An arginine on one of the target's helices sits at the center of this site, ringed by hydrogen bonds and leucine side chains from the binder. The target is a DprA winged helix domain-containing protein from Xanthomonas hortorum pv. pelargonii, and the binder is a nanobody.

Target sequence: MTPRKTDLAVTALQSHRSPLTLLQRRALILADGQRDLATLAQLLGGDAATLVQTLCAMGYLQLGEAGAGAGGIVDSPQFNASQN

Starting nanobody: QVQLQESGGGLVQPGGSLRLSCSASGSNFIFFLWGWYRQALGKQRELVANIYSSGNADYIDSVKGRFTISRDNAKNMVYLQMNSLKPEDTAVYFCNALRLIDRRTGVVEPYWGQGTQVTVSS

Modelled complex:
């Protein structure tokens, strides 16, 4: 699971008047789809899980492919890379 | 090896001022993001101020107007001027710096100081 900032977040980061907290702004700067939650927590200095969940709910983050098994669906190439 | 060291903490009465300093030794590279965190006894560490490579700064609401973060890139230093101090500002203050190692790969490395105690005694 590697959070990636959305286009909405990119726009929000360019404004000092956005409603982002300091820690939310740091998280979005660092969320490029290549860092897992453990790495983000280390870079942010603590708890990242709730922060990421909140930012996803706000539409600012999207998650990479989840590691939770969906009955082998991830293992089937035909099922779907095209759903993004 | 890069090390961050804070100084300037101490005991102060409410309404007083302190200036914290943080120096980076062992390197001359420029950090893209510095910050000050604080951790009060029994609480989780919280980020209170950011300063970006542009020189722009952000603060949490409870310190806005009272605290000023600044940086001196030539000296590899960051500062926190704390005015109108309140008992609730009592905490260990840590400086933090993020270095962008490789822009293409996005590799970032964090650096932390050891902390300096600020005590605002009523």
């Amino acid at each position: 699971m590697t959070p990636r900032k959305t286009d909405l977040a990119v726009t929000a980061l360019q404004s000092h008047r956005s409603p982002l907290t300091l820690l939310q702004r740091r998280a979005l700067i660092l969320a490029d789809g290549q860092r897992d939650l453990a790495t983000l927590a280390q870079l942010l200095g603590g708890d990242a899980a709730t922060l990421v969940q909140t930012l996803c709910a706000m539409g600012y983050l999207q998650l990479g492919e989840a590691g939770a098994g969906a009955g082998g669906i991830v293992d089937s190439p035909q099922f779907n890379a095209s759903q993004n | 090896q890069v090390q961050l060291q804070e100084s300037g903490g101490g005991l102060v009465q409410p309404g007083g001022s302190l200036r914290l300093s943080c120096s980076a030794s062992g390197s001359n590279f420029i950090f893209f993001l510095w910050g000050w965190y604080r951790q009060a006894l029994g609480k989780q560490r919280e980020l209170v101020a950011n300063i970006y490579s542009s020189g722009n700064a952000d603060y949490i609401d409870s310190v806005k107007g009272r605290f000023t973060i600044s940086r001196d890139n030539a000296k590899n230093m960051v500062y926190l001027q704390m005015n109108s101090l309140k008992p609730e500002d009592t905490a260990v203050y840590f400086c933090n710096a993020l270095r962008l190692i490789d822009r293409r790969t996005g590799v970032v490395e964090p650096y932390w100081g050891q902390g300096t105690q600020v005590t605002v005694s009523s």

That arginine is target R26, which hydrogen-bonds to binder Y37, N50 and N96 and lies against binder L33 and L47. All structures and binding changes here are computed predictions, not laboratory measurements. Each trial mutates the parent, meaning the best design so far, and is compared with it.

Is predicted binding to the target enhanced by L98F?

No, it is diminished. In the parent, L98 of CDR3 rests against target L30, while the variant cannot be placed reliably on the target. Phenylalanine is also hydrophobic, so the difficulty is probably its larger, flatter shape.

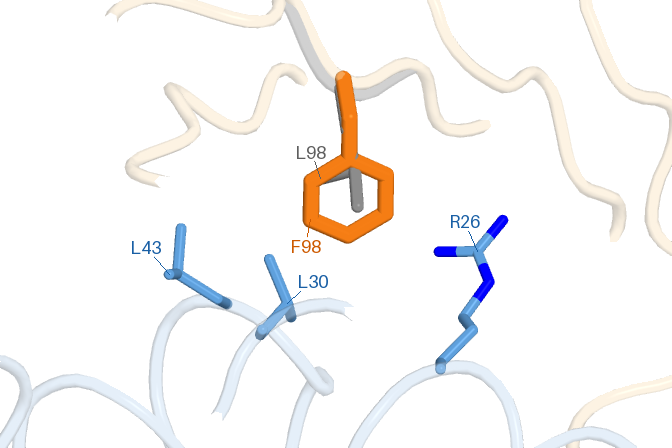
L98F near target R26, L30 and L43, with the old side chain in gray, the new one in orange and target residues in blue. Each close-up shows one of several predicted models, with close polar atoms joined by dashes; some don't hold up in repeat predictions, and the text doesn't count them.

Where does Y52M/L98E belong: stronger binder, weaker binder, or no change?

It is a weaker binder in the prediction. Binder Y52 in CDR2 and L98 cover target I29 and L30 respectively, and no dependable complex emerges once both are replaced. A charged glutamate seems a poor partner for leucine, but losing the tyrosine ring may also contribute.

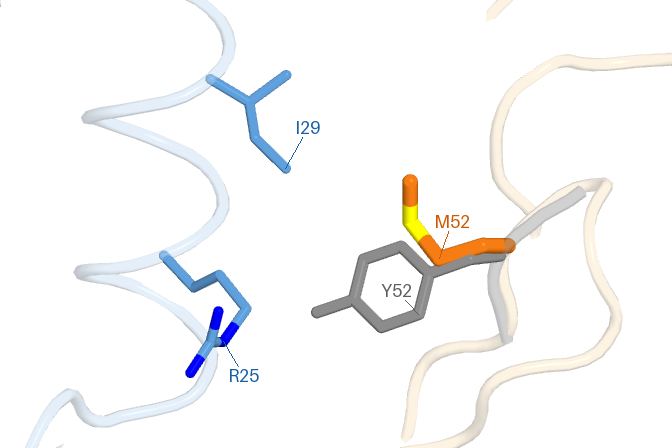
Y52M, overlaid on the parent's pose beside target R25 and I29.

Would dropping G106S mean missing a better binder?

Yes, it is predicted to bind far better, and it becomes the parent. Glycine at this CDR3 position offers only a backbone hydrogen bond to target R35. Serine keeps that bond and adds side-chain bonds to target D32 and R35, plausibly because a hydroxyl can both donate to an acid and accept from an arginine. Elsewhere, binder F32 meets target I73, and binder R45 and S54 bond to the target backbone at G45 and Q78.

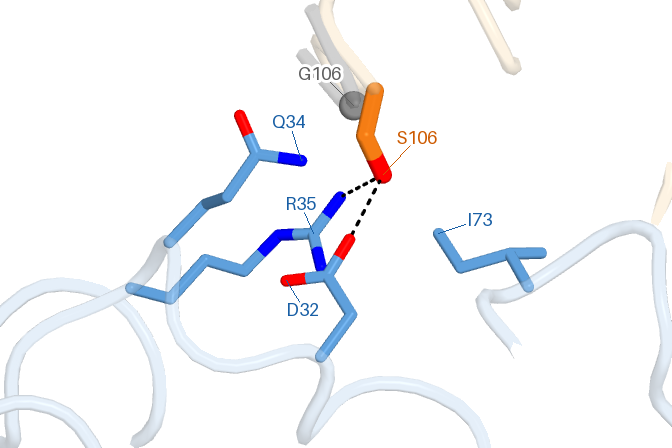
G106S with target D32, Q34, R35 and I73.

Does N50Y strengthen or weaken the complex?

It greatly weakens the modelled complex. N50 in CDR2 lies against target L22 while hydrogen-bonding to target R26. The variant has no trustworthy placement, so its contacts are unknown, but tyrosine is probably too large for the space that the short amide fills.

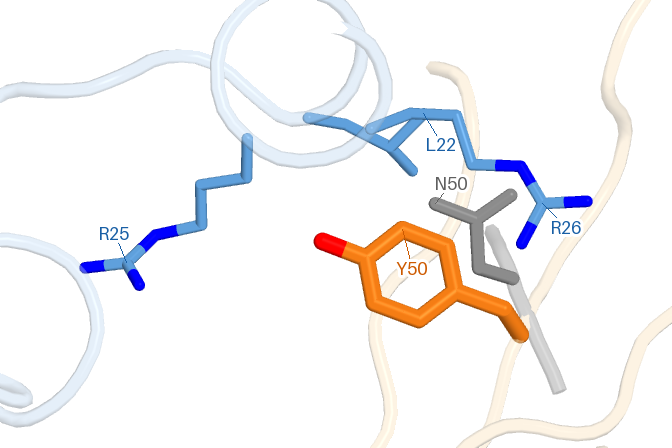
N50Y beside target L22, R25 and R26.

Does V108Y enhance binding to the target?

No, predicted binding is sharply diminished. V108 in CDR3 touches target L43 in the parent, whereas tyrosine lies on target I29 and L30 and the nanobody shifts. Binder F32 leaves target I73 and F79 for I29, and binder R45 loses its bond to target G45. The ring appears to find room only by displacing the binder.

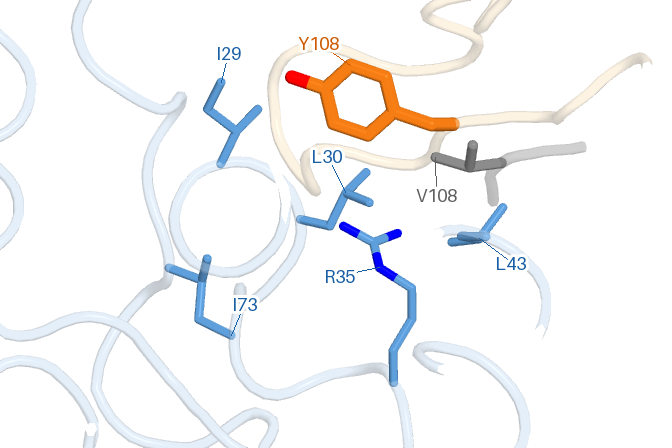
V108Y among target I29, L30, R35, L43 and I73.

Is N50I a stronger binder, a weaker binder, or no different?

It is computed to be much weaker, with no clear binding arrangement. Isoleucine could in principle cover target L22 as binder N50 does, but its side chain cannot hydrogen-bond to target R26. Hydrophobic contact alone seems insufficient here.

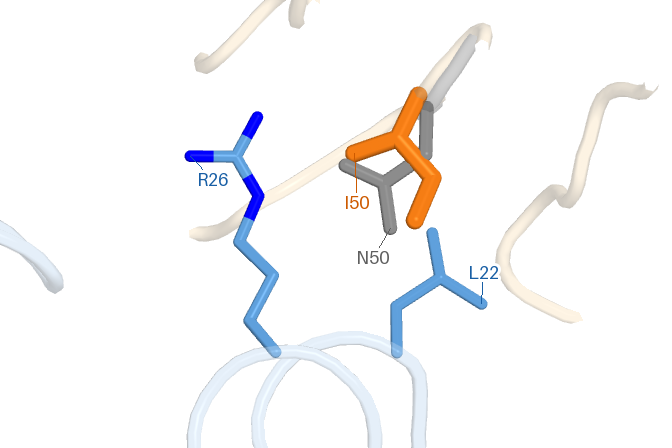
N50I, overlaid on the parent's pose next to target L22 and R26.

Would a better binder be lost by leaving out S53Y/R103M?

No, predicted binding declines steeply. In the parent, S53 of CDR2 hydrogen-bonds to the backbone of target N80, and R103 of CDR3 leans on target V74. The variant's position is uncertain. Either mutation could disturb the hold on the target's C-terminal stretch, and this trial cannot separate them.

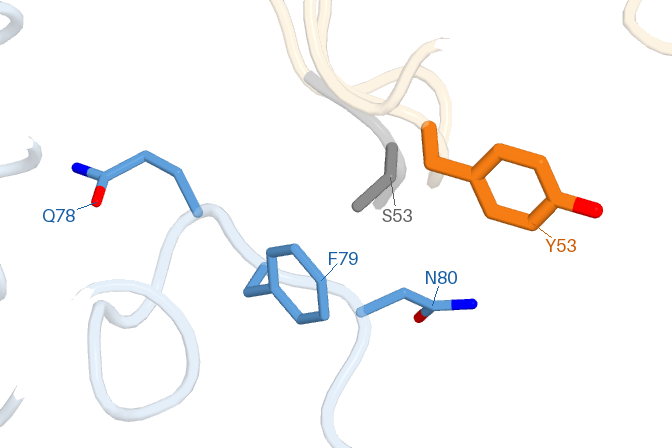
S53Y with target Q78, F79 and N80.

Is the complex strengthened or weakened by T105S/S106Q?

It is greatly weakened in the prediction. Binder T105 only grazes target Q34, and serine there makes no lasting contact. Glutamine at 106 gives up the hydrogen bonds to target D32 and R35, merely brushing target K5, V10 and I29 as the binder moves. Losing those bonds is the likelier cause, although neither mutation is tested alone.

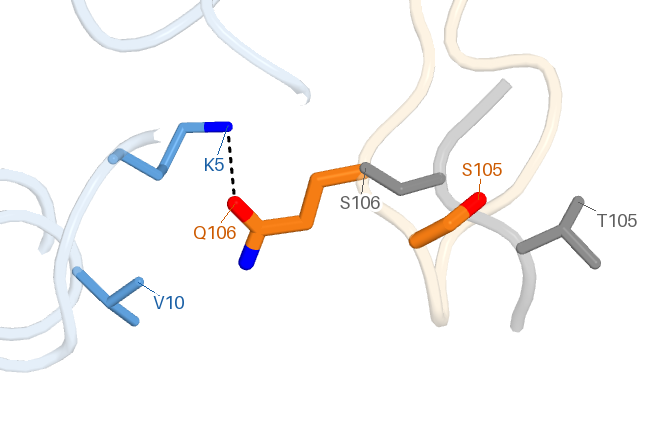
T105S/S106Q with target K5 and V10.

Is binding enhanced by E109K?

No, modelled binding falls a long way. E109 in CDR3 hardly reaches target L43, and lysine finds no steady partner, so the local contacts do not explain the loss. The nanobody shifts, breaking the bonds from binder R45 and S54 to the target backbone. Reversing a charge near an arginine-rich surface may be responsible.

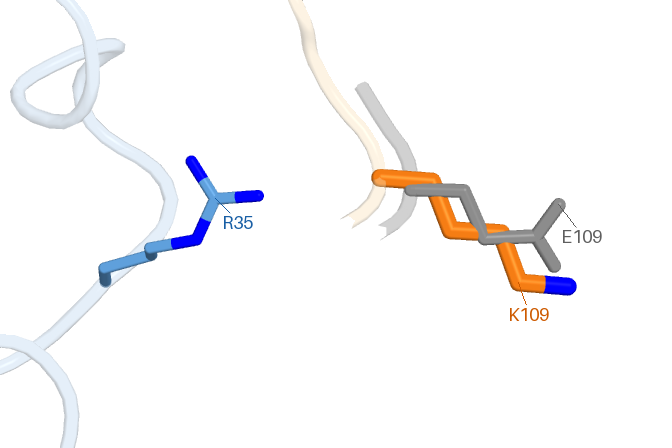
E109K with target R35.

Which bin fits V108Q: stronger, weaker, or unchanged?

Weaker, by a wide predicted margin. The parent's V108 contacts target L43, and the glutamine variant yields no reliable complex. Together with the tyrosine result, this suggests that the position needs a side chain that is both compact and nonpolar.

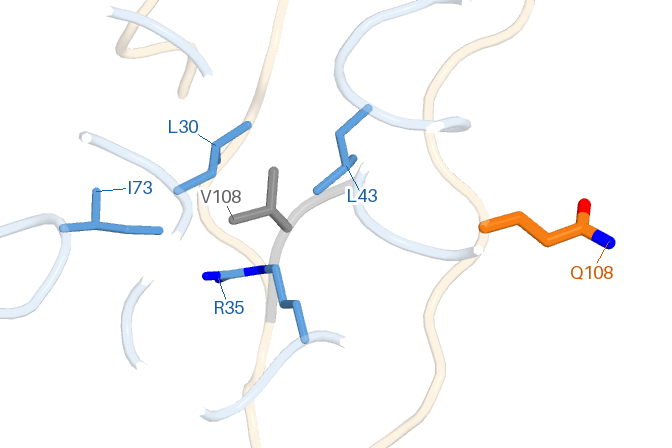
V108Q near target L30, R35, L43 and I73.

Would setting Y52Q aside mean overlooking a better binder?

No, it is expected to bind far worse. The ring of binder Y52 lies against target I29 and Q78 in the parent, while the variant cannot be positioned with confidence. Glutamine can still form hydrogen bonds, but it probably cannot replace that broad aromatic surface.

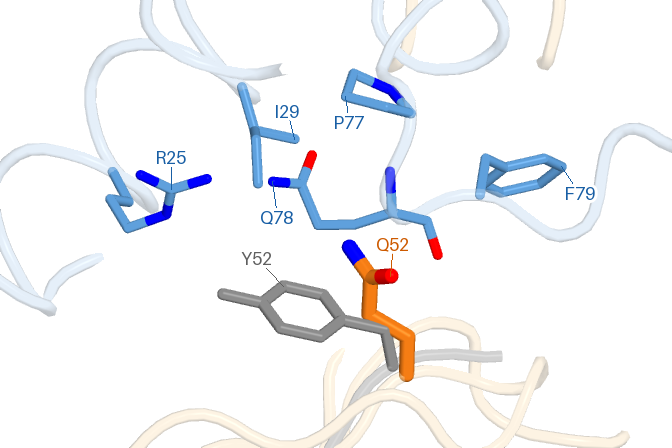
Y52Q with target R25, I29, P77, Q78 and F79.

Does N96D make the complex stronger or weaker?

It makes the predicted complex weaker. At this CDR3 position, aspartate turns the hydrogen bond with target R26 into a salt bridge, which looks attractive in isolation. However, the binder shifts: its F32 leaves target I73 and F79, and its Y37 switches from the backbone of target L44 to that of L43. The charge pair apparently does not repay the rearrangement.

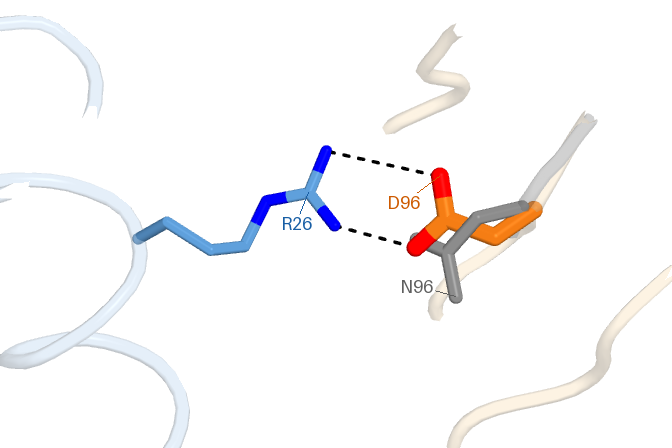
N96D beside target R26.

Is binding to the target enhanced by P110A?

Yes, predicted binding is enhanced, and the mutation joins G106S in the parent. Alanine in this CDR3 position rests on target L43 just as proline does, while framework residue Y37 gains packing against target R26. A smaller side chain or a freer backbone may let the binder settle more closely, though the unchanged local contact leaves the cause open.

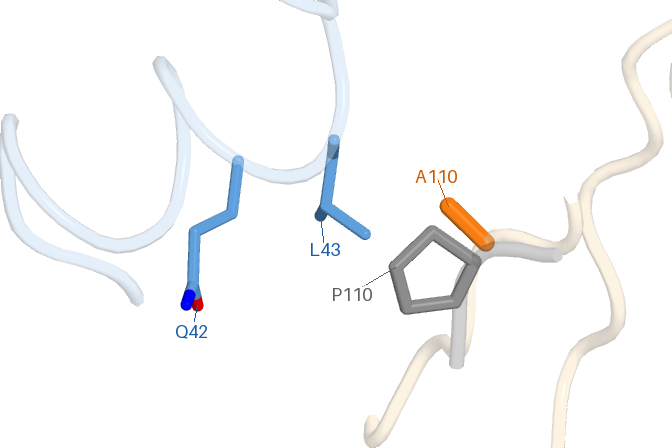
P110A next to target Q42 and L43.

Does N50H count as a stronger binder, a weaker binder, or no change?

It counts as a much weaker binder in the prediction, with no well-defined placement. Histidine is polar, but its ring presumably cannot reproduce the way binder N50 touches target L22 while bonding to target R26. With tyrosine and isoleucine also disfavored, asparagine's size and bonding geometry both seem to matter.

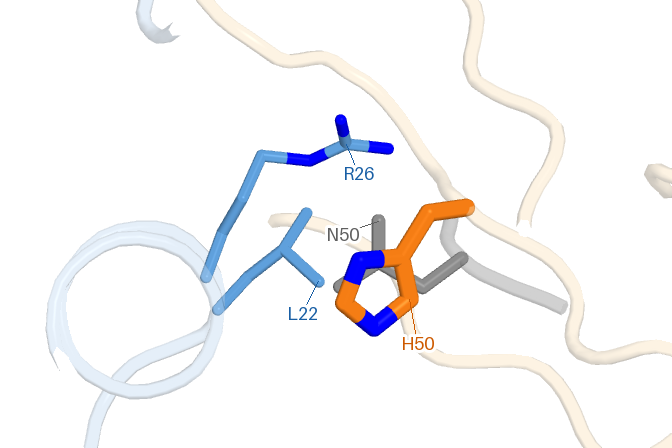
N50H with target L22 and R26.

Would discarding R103F mean missing a better binder?

No, computed binding drops heavily. Binder R103 lies against target V74, and the variant has no dependable fit to the target. A nonpolar neighbor might seem to invite phenylalanine, but arginine's flexibility or charge may suit this loop better, given the acidic target D75 next door.

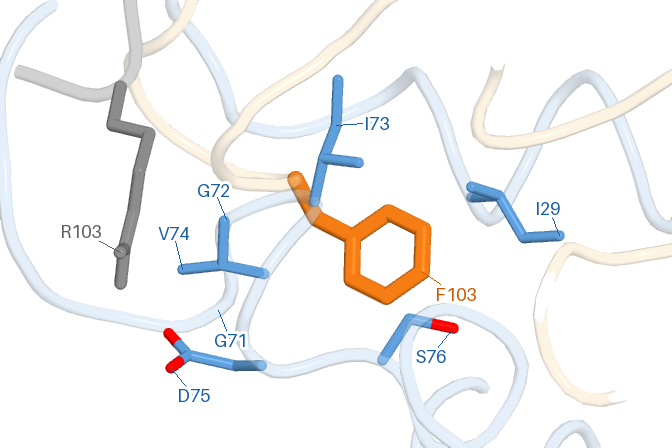
R103F with target I29 and the stretch from G71 to S76.

Does D58Q strengthen or weaken the hold on the target?

It severely weakens the predicted hold. D58 in CDR2 touches target L22 and forms a salt bridge with target R25. The variant's contacts cannot be assigned reliably, but neutral glutamine cannot keep that charge pair, which is the probable cost.

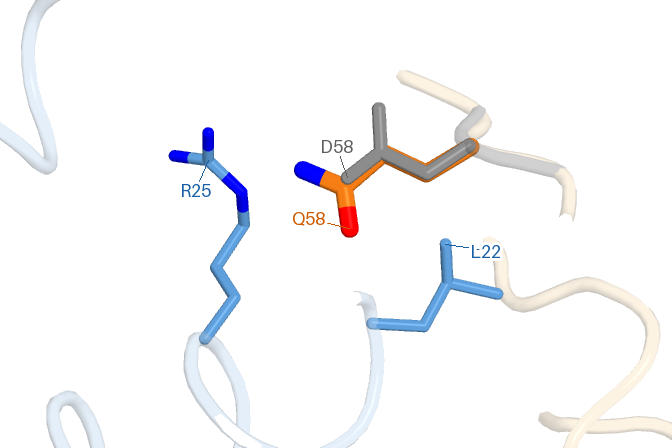
D58Q beside target L22 and R25.

Is binding enhanced by the A110Q variant?

No, it is predicted to be greatly diminished. Binder A110 meets target L43 with just a methyl group, and glutamine leaves the binding arrangement unresolved. Alanine's lead over both proline and glutamine suggests a tight, nonpolar spot.

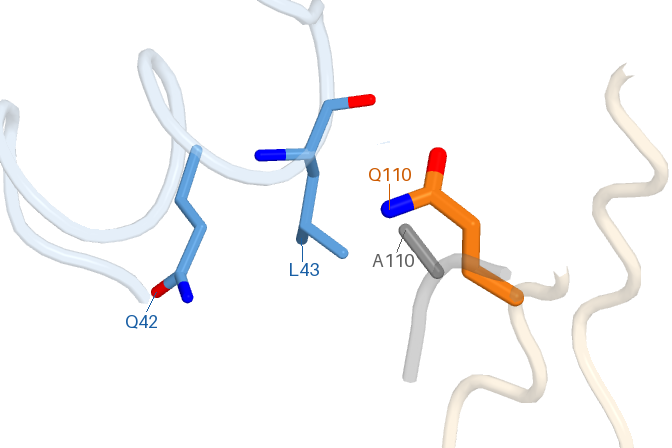
A110Q next to target Q42 and L43.

Where does S54Q/V107R fall: stronger binder, weaker binder, or no change?

It is a stronger binder in the prediction, and both mutations are carried forward. In CDR2, S54 contacts target Q78 and shares a backbone hydrogen bond with it, whereas glutamine lies against target P77. In CDR3, residue 107 only skims target R35 as either valine or arginine. Binder F32 moves from target I73 and F79 to V74 and D75, and the backbone of binder W34 gains a bond to target R26, while binder Y37 loses its packing there. A better fit to the target's C-terminal stretch may explain the gain, but neither mutation can take the credit alone.

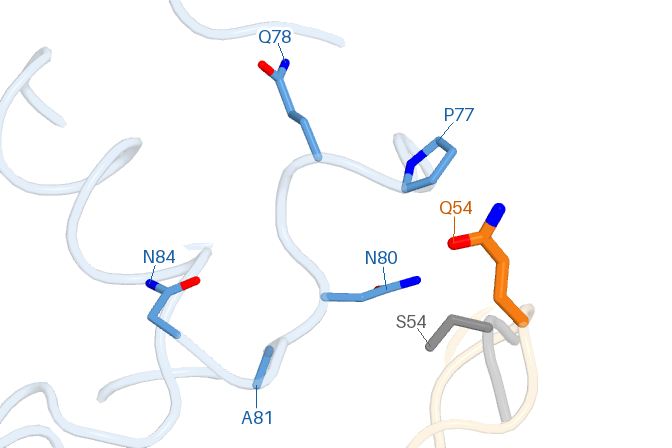
S54Q with target P77, Q78, N80, A81 and N84.

Which design comes out best overall?

The nanobody carrying S54Q/G106S/V107R/P110A does. It is predicted to bind far better than the starting design, and its interface is modelled with confidence.

Final nanobody: QVQLQESGGGLVQPGGSLRLSCSASGSNFIFFLWGWYRQALGKQRELVANIYSQGNADYIDSVKGRFTISRDNAKNMVYLQMNSLKPEDTAVYFCNALRLIDRRTSRVEAYWGQGTQVTVSS

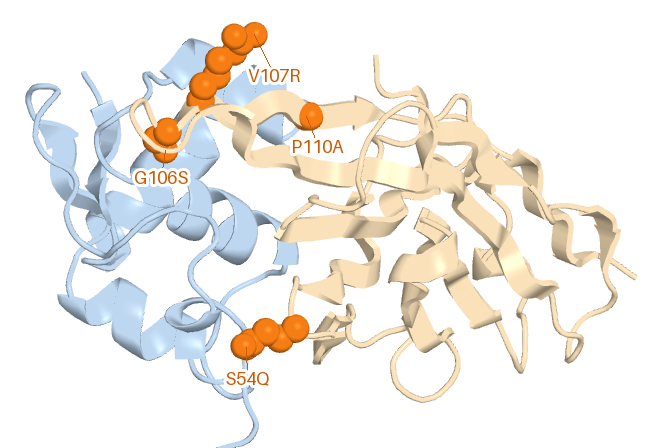
The whole final complex, with the target in pale blue, the binder in pale orange and the side chains that differ from the start as orange spheres.

What does this target want from a binder?

The predictions favor neutral hydrogen-bonding partners around target R26, supplied by binder Y37, N50 and N96, and a negative charge at binder 58 facing target R25. Against target L30 and L43, they favor aliphatic side chains of modest size: leucine at binder 98, valine at 108 and alanine at 110. The clearest gain comes from a small hydroxyl at binder 106, linking target D32 and R35.

Along the target's C-terminal stretch, the predictions favor keeping binder Y52 and R103, which in the final design contact target N80 and form a salt bridge with target D75, respectively. Binder Q54 and R107 are supported only as a pair.

On the binder, they argue against aromatic rings at 50, 98, 103 and 108, isoleucine at 50, glutamine at 52, 58, 108 or 110, and lysine at 109. They also disfavor aspartate at 96 despite its salt bridge, so a promising new contact is best judged together with what happens to the rest of the interface.